# A minibinder against a gammaproteobacterial hemoglobin-like flavoprotein

The most distinctive residue at this site was an arginine that lay within reach of both helices of a 66-residue minibinder. It belonged to the target, a hemoglobin-like flavoprotein from Gammaproteobacteria. All complexes described here were modelled, so the structures and binding outcomes are predictions, not measurements.

Target sequence: MSAGNTASGDSYDDLHQSYGRCLHNGGFIERFYDVFLESHPEVKNAFANTDFNRQRRLLRRTLSNSIMFAAGSEIVKREVDKMAEIHSRHGHAPVQPHLYDYWLNSLLTAIREHDPQFNPQLEGRWREAMGQIIGHFSRKY

Starting binder: SLMEEVDNLYEELQVMFSKPKPSAFKPETDEVVEAVFKASELGLEEDKEKAYELAKKLLEKVKAEA

Computed backbone of the complex, before any changes:
Amino acid sequence: MSAGNTASGDSYDDLHQSYGRCLHNGGFIERFYDVFLESHPEVKNAFANTDFNRQRRLLRRTLSNSIMFAAGSEIVKREVDKMAEIHSRHGHAPVQPHLYDYWLNSLLTAIREHDPQFNPQLEGRWREAMGQIIGHFSRKY
Amino acid sequence: SLMEEVDNLYEELQVMFSKPKPSAFKPETDEVVEAVFKASELGLEEDKEKAYELAKKLLEKVKAEA
Repeated sequence: MSAGNTASGDSYDDLHQSYGRCLHNGGFIERFYDVFLESHPEVKNAFANTDFNRQRRLLRRTLSNSIMFAAGSEIVKREVDKMAEIHSRHGHAPVQPHLYDYWLNSLLTAIREHDPQFNPQLEGRWREAMGQIIGHFSRKY
Repeated sequence: SLMEEVDNLYEELQVMFSKPKPSAFKPETDEVVEAVFKASELGLEEDKEKAYELAKKLLEKVKAEA
């Protein structure tokens, strides 16, 4: 029998734990959108008519799915592919790939403020994992 | 609504994973994730009820072991 996680290698348990810490006292998702909406005019315009109660719930699931995707989970692949199509050039909410830099930097700003254990190594881990889904979305654009 | 309750339980589960290794609960977490996706996609009340029960069961297990 196998002794650990499987051939995928990296479980990203540290990122799931970091995400849980960010969520613990509230305000994390709200802070992300505060930073993100002011990061670039195209972002602000894209969200002009958004129901943010629904959007915040969607982001919570998307972040969890993104960590699982980086860990090689097949379960989330279908949901990740659906989101990639939505954000593609012909989807109903297209996102030009250059905007993902703003998305990631806004996310890391919120994590730094909401994870008491945030450090440069953990930042590198977040960048590595989120780069996988960002790369996937950019290739499907 | 029941789907909002499911979403709230799922978020609480994510908060609880701040301490134990989430991979230690992988079979159960995978089951919850699949049930939540199905309930969200299909919108059927029985799928939402199943997602709720699985998420609640896993949350209680995680709390007991945290």

That arginine, R61, formed a basic patch with target R57 and R60. Binder helix 1 ran from this patch past target Y19, G20 and L23, the connecting loop met target Q17, and helix 2 returned past target D13 and I75. Each mutant was compared with the working design, meaning the best binder up to that point.

## The middle of helix 1

Binder Q14 rested against target Y19 and was swapped for histidine. Q14H was predicted to weaken binding greatly, and the starting binder stayed. The mutant could not be placed reliably on the target, so poor accommodation of the rigid ring is only a guess.

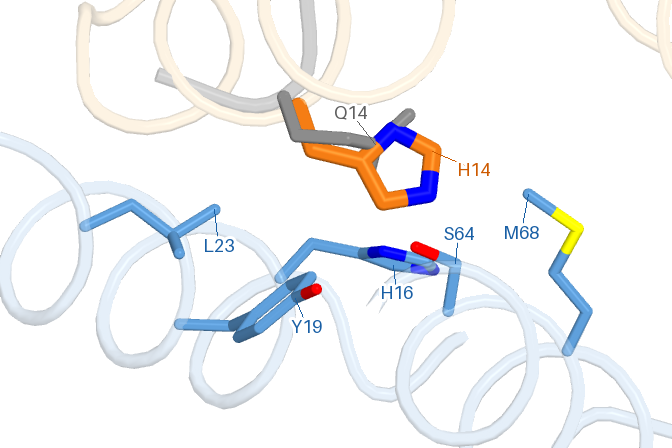
Q14H near target H16, Y19, L23, S64 and M68, with the old side chain gray, the new one orange and target residues blue. Only one of the repeated predictions is pictured each time, with dashes for its possible hydrogen bonds; some don't hold up in repeat predictions, and the text doesn't count them.

## Along helix 2

V36M replaced a binder valine that only grazed target R61. Computationally, this mutant bound far more favorably, and it became the working design. M36 lay against R61, and binder E4 gained a salt bridge to target R57. Methionine's longer, flexible side chain probably reached the hydrocarbon stem of the arginine, which offers nonpolar surface despite its charged tip.

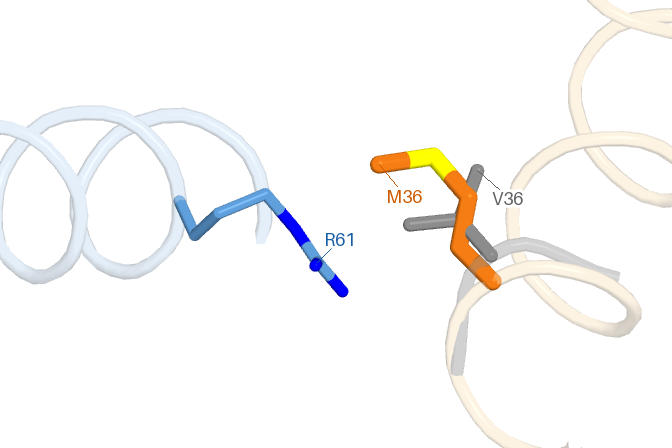
V36M beside target R61.

M36Q then exchanged that methionine on target R61 for a polar residue of similar length. After this swap, the binder was expected to bind far more loosely, so M36 was retained. No dependable complex emerged, but the comparison suggests that the position needed nonpolar character as well as reach.

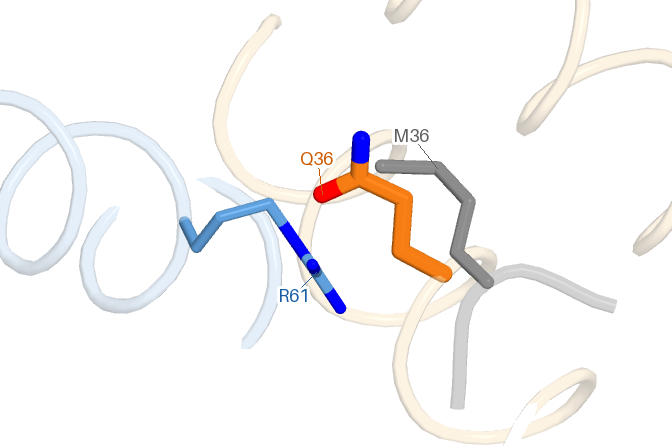
M36Q laid onto the earlier design's pose, beside target R61.

Binder K26, earlier in helix 2, had no lasting contact with the target and was changed to tyrosine. K26Y sharply weakened predicted binding and was dropped. The modelled placement was uncertain, and the contacts do not explain the loss.

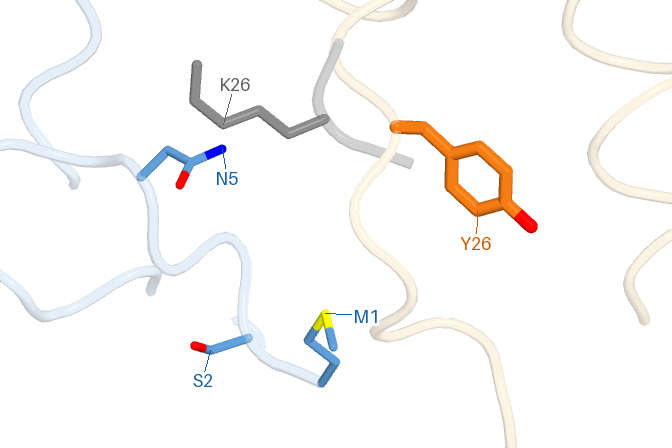
K26Y with target M1, S2 and N5.

## The end of helix 1

S18A removed the hydroxyl from a binder serine lying against target G20 and R21. The mutant was predicted to bind more favorably than the working design, and the swap was carried forward. A18 had the same partners, while binder D7 gained a salt bridge to target R57 and binder M36 lost its contact with R61. Glycine lets another helix approach closely, and alanine may have suited that tight spot because it buries no polar group.

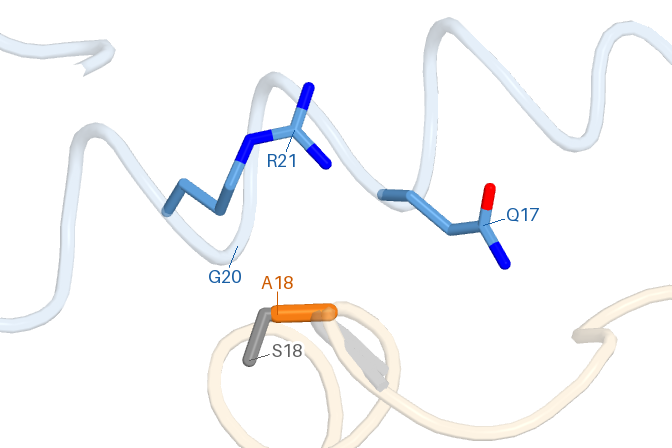
S18A facing target Q17, G20 and R21.

## The aromatic position on helix 2

Binder F37 touched target N65, I75, V76 and E79, and F37W enlarged its ring. With this swap, the binder was predicted to bind more loosely, so phenylalanine stayed. W37 contacted target R78 and E79 instead. Binder E34 left target I75 for a salt bridge to R78, and binder M36 regained R61. The indole was perhaps too large to sit where the phenyl ring had.

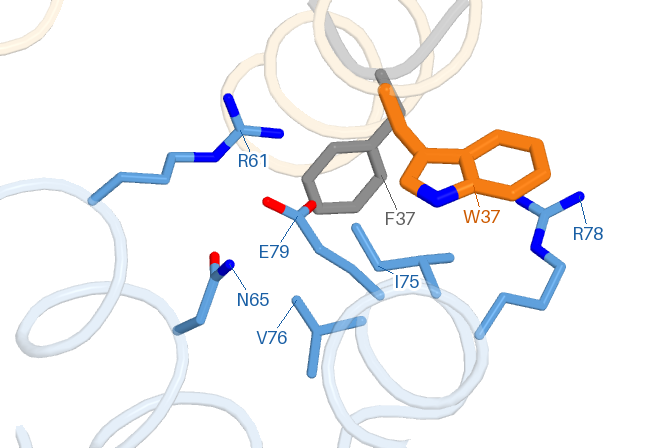
F37W among target R61, N65, I75, V76, R78 and E79.

## The connecting loop

Binder P20, which made a backbone hydrogen bond with target Q17, was swapped for valine. P20V was predicted to strengthen binding greatly and joined the working design. The hydrogen bond persisted, binder V15 gained contact with target H24, and binder A18 reached Q17, although the D7 bridge to target R57 disappeared. Releasing proline's backbone constraint may have let the end of helix 1 settle more closely onto the target.

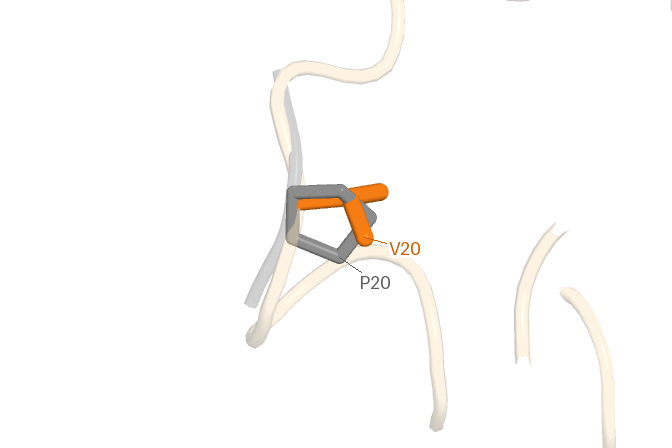
P20V, with no target residue near enough to be drawn.

## Opposite the arginines

Binder E11 leaned on target R60 and formed a salt bridge with it, and E11R reversed its charge. Computationally, the mutant bound comparably to the working design and was not adopted. R11 still touched R60 and hydrogen-bonded to the backbone of target L23, which may have offset the repulsion between like charges.

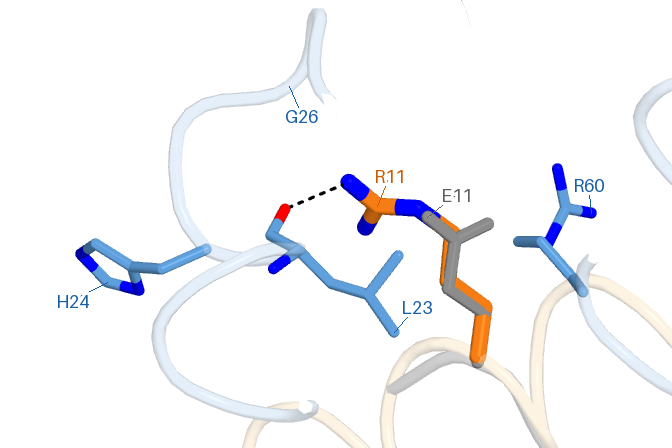
E11R with target L23, H24, G26 and R60.

E11Q replaced the same salt-bridging glutamate with its neutral amide. The binder was expected to bind much as before, and E11 remained. Q11 stayed against target R60 and hydrogen-bonded to it, suggesting that a formal charge added little here.

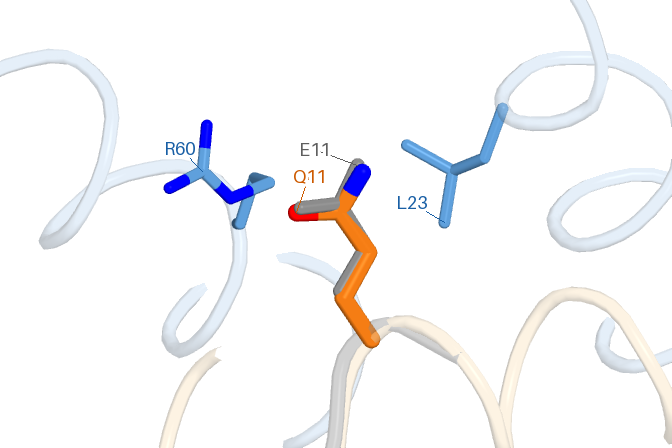
E11Q beside target L23 and R60.

On helix 2, binder S40 hydrogen-bonded to target R61 and was trimmed to alanine. S40A left predicted binding essentially unchanged and was set aside. A40 made no persistent target contact, so the serine's bond was probably worth little more than bonding to water.

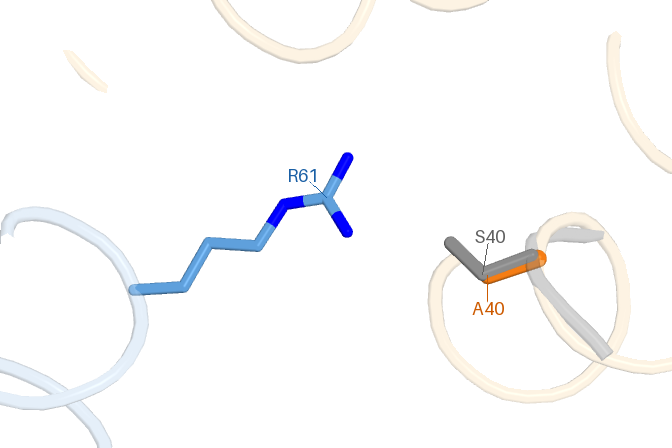
S40A near target R61.

E11M put a nonpolar chain in place of the glutamate paired with target R60. As modelled, this mutant bound about as well as the working design, which was kept. M11 lay along R60, binder E4 and D7 pressed against target R57, and D7 also formed a salt bridge there. Contact with the stem of R60 may have been enough.

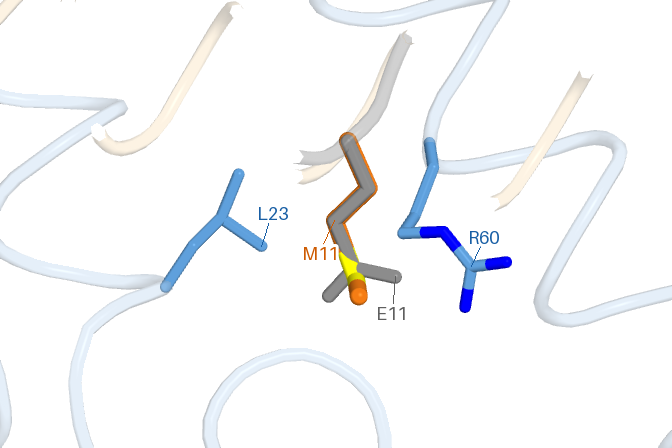
E11M next to target L23 and R60.

## The start of helix 2

Binder S23 hydrogen-bonded to target D13 through both backbone and side chain, and S23Y introduced a much bulkier residue. Afterward, the binder was predicted to hold on about as tightly, so serine stayed. Y23 preserved the backbone bond and touched target G4 and S11, while binder E4 settled against target R57. The new packing may have balanced the lost side-chain bond, or that bond may have mattered little.

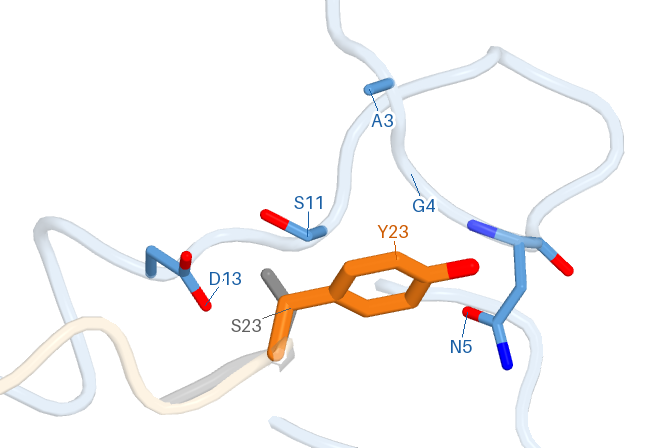
S23Y with target A3, G4, N5, S11 and D13.

## Between target L23 and R60

E11L traded the glutamate bridging to target R60 for a branched hydrophobic residue. The swap left computed binding about the same and was not kept. L11 touched both L23 and R60 on the target, while binder A18 lost contact with target Q17. Every residue tried at position 11 lay against R60, which may explain why their charge made so little difference.

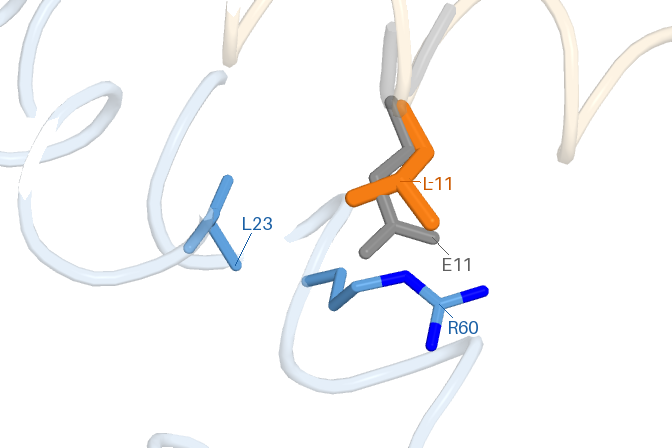
E11L alongside target L23 and R60.

## The faces of the two helices

Binder F37 now rested on target N65, V76 and E79, and F37Y added a hydroxyl to it. Computationally, the mutant was on a par with the working design, which kept F37. Y37 hydrogen-bonded to N65 and still touched V76 and E79, and binder K21 gained a salt bridge to target D13. Tyrosine apparently fitted the same space, with little net benefit from the added polar contacts.

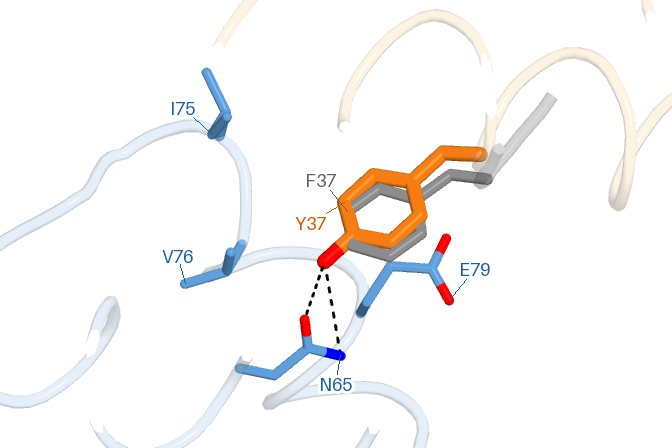
F37Y among target N65, I75, V76 and E79.

Q14S shortened the binder glutamine lying on target Y19. After this swap, predicted binding was much as before, and Q14 was retained. S14 still reached Y19, though binder Y10 no longer packed against target S64. A small residue seemed sufficient here.

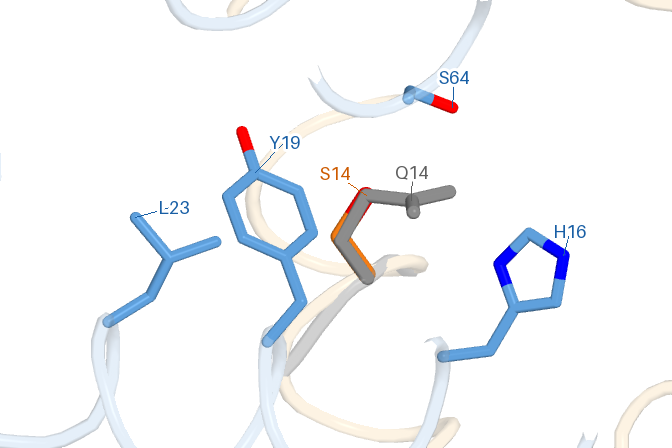
Q14S with target H16, Y19, L23 and S64.

Q14L made that same neighbor of target Y19 hydrophobic. It made no appreciable difference to predicted binding and was not carried forward. L14 touched target Y19, L23 and S64, and binder F17 met target H16, but binder A18 lost Q17. These changes may have cancelled out. Since both serine and leucine were tolerated, histidine's trouble was plausibly its shape, although it was tested in an earlier binder.

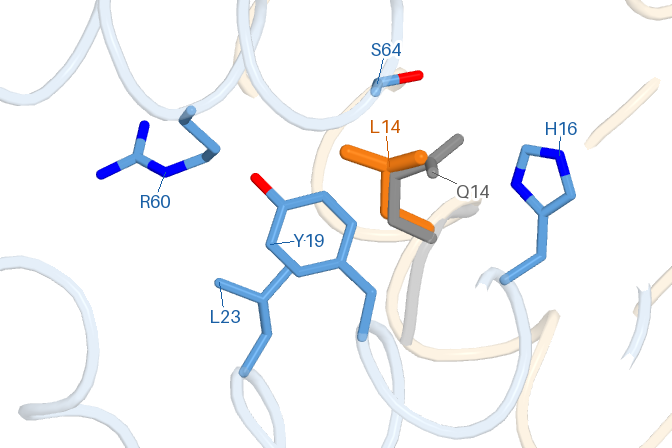
Q14L near target H16, Y19, L23, R60 and S64.

F37E replaced the binder ring on target N65, V76 and E79 with an acidic side chain. Computed binding was comparable to that of the working design, which stayed as it was. E37 only brushed target R61, N65, I75, V76 and E79, while binder E4 gained packing against target R57. The contacts do not readily explain why losing the ring cost so little.

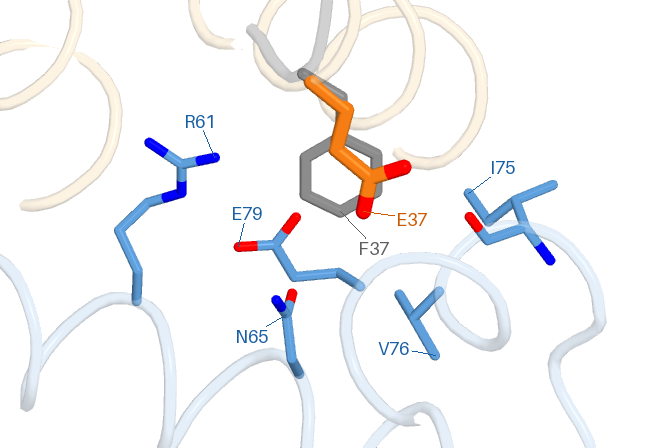
F37E among target R61, N65, I75, V76 and E79.

## What this target wants

The best design overall carried S18A, P20V and V36M. It was predicted to bind far better than the starting binder, and its interface was modelled with confidence.

Final binder: SLMEEVDNLYEELQVMFAKVKPSAFKPETDEVVEAMFKASELGLEEDKEKAYELAKKLLEKVKAEA

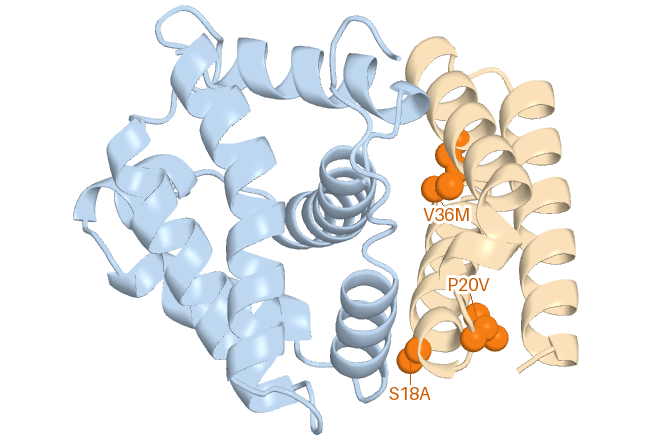
The whole final complex, with the target pale blue, the binder pale orange and the side chains changed by S18A, P20V and V36M as orange spheres.

The predictions favored a long, nonpolar side chain at binder position 36 by target R61, a small nonpolar one at 18 against target G20, and valine over proline at 20, where the backbone bonded to target Q17. Around them, binder Y10 met target S64, V15 covered L23 and H24, P22 lay on D13, H16 and Q17, and D30, V33 and E34 gathered around I75. Those supporting positions were never varied, so their individual worth is unknown.

The models tolerated charged, polar and nonpolar residues at binder position 11, as well as serine or leucine at 14, tyrosine at 23, tyrosine or glutamate at 37 and alanine at 40. Extra contacts at these positions brought no clear predicted gain. The choices the predictions disfavored were tryptophan at 37 and, more strongly, histidine at 14, tyrosine at 26 and glutamine at 36.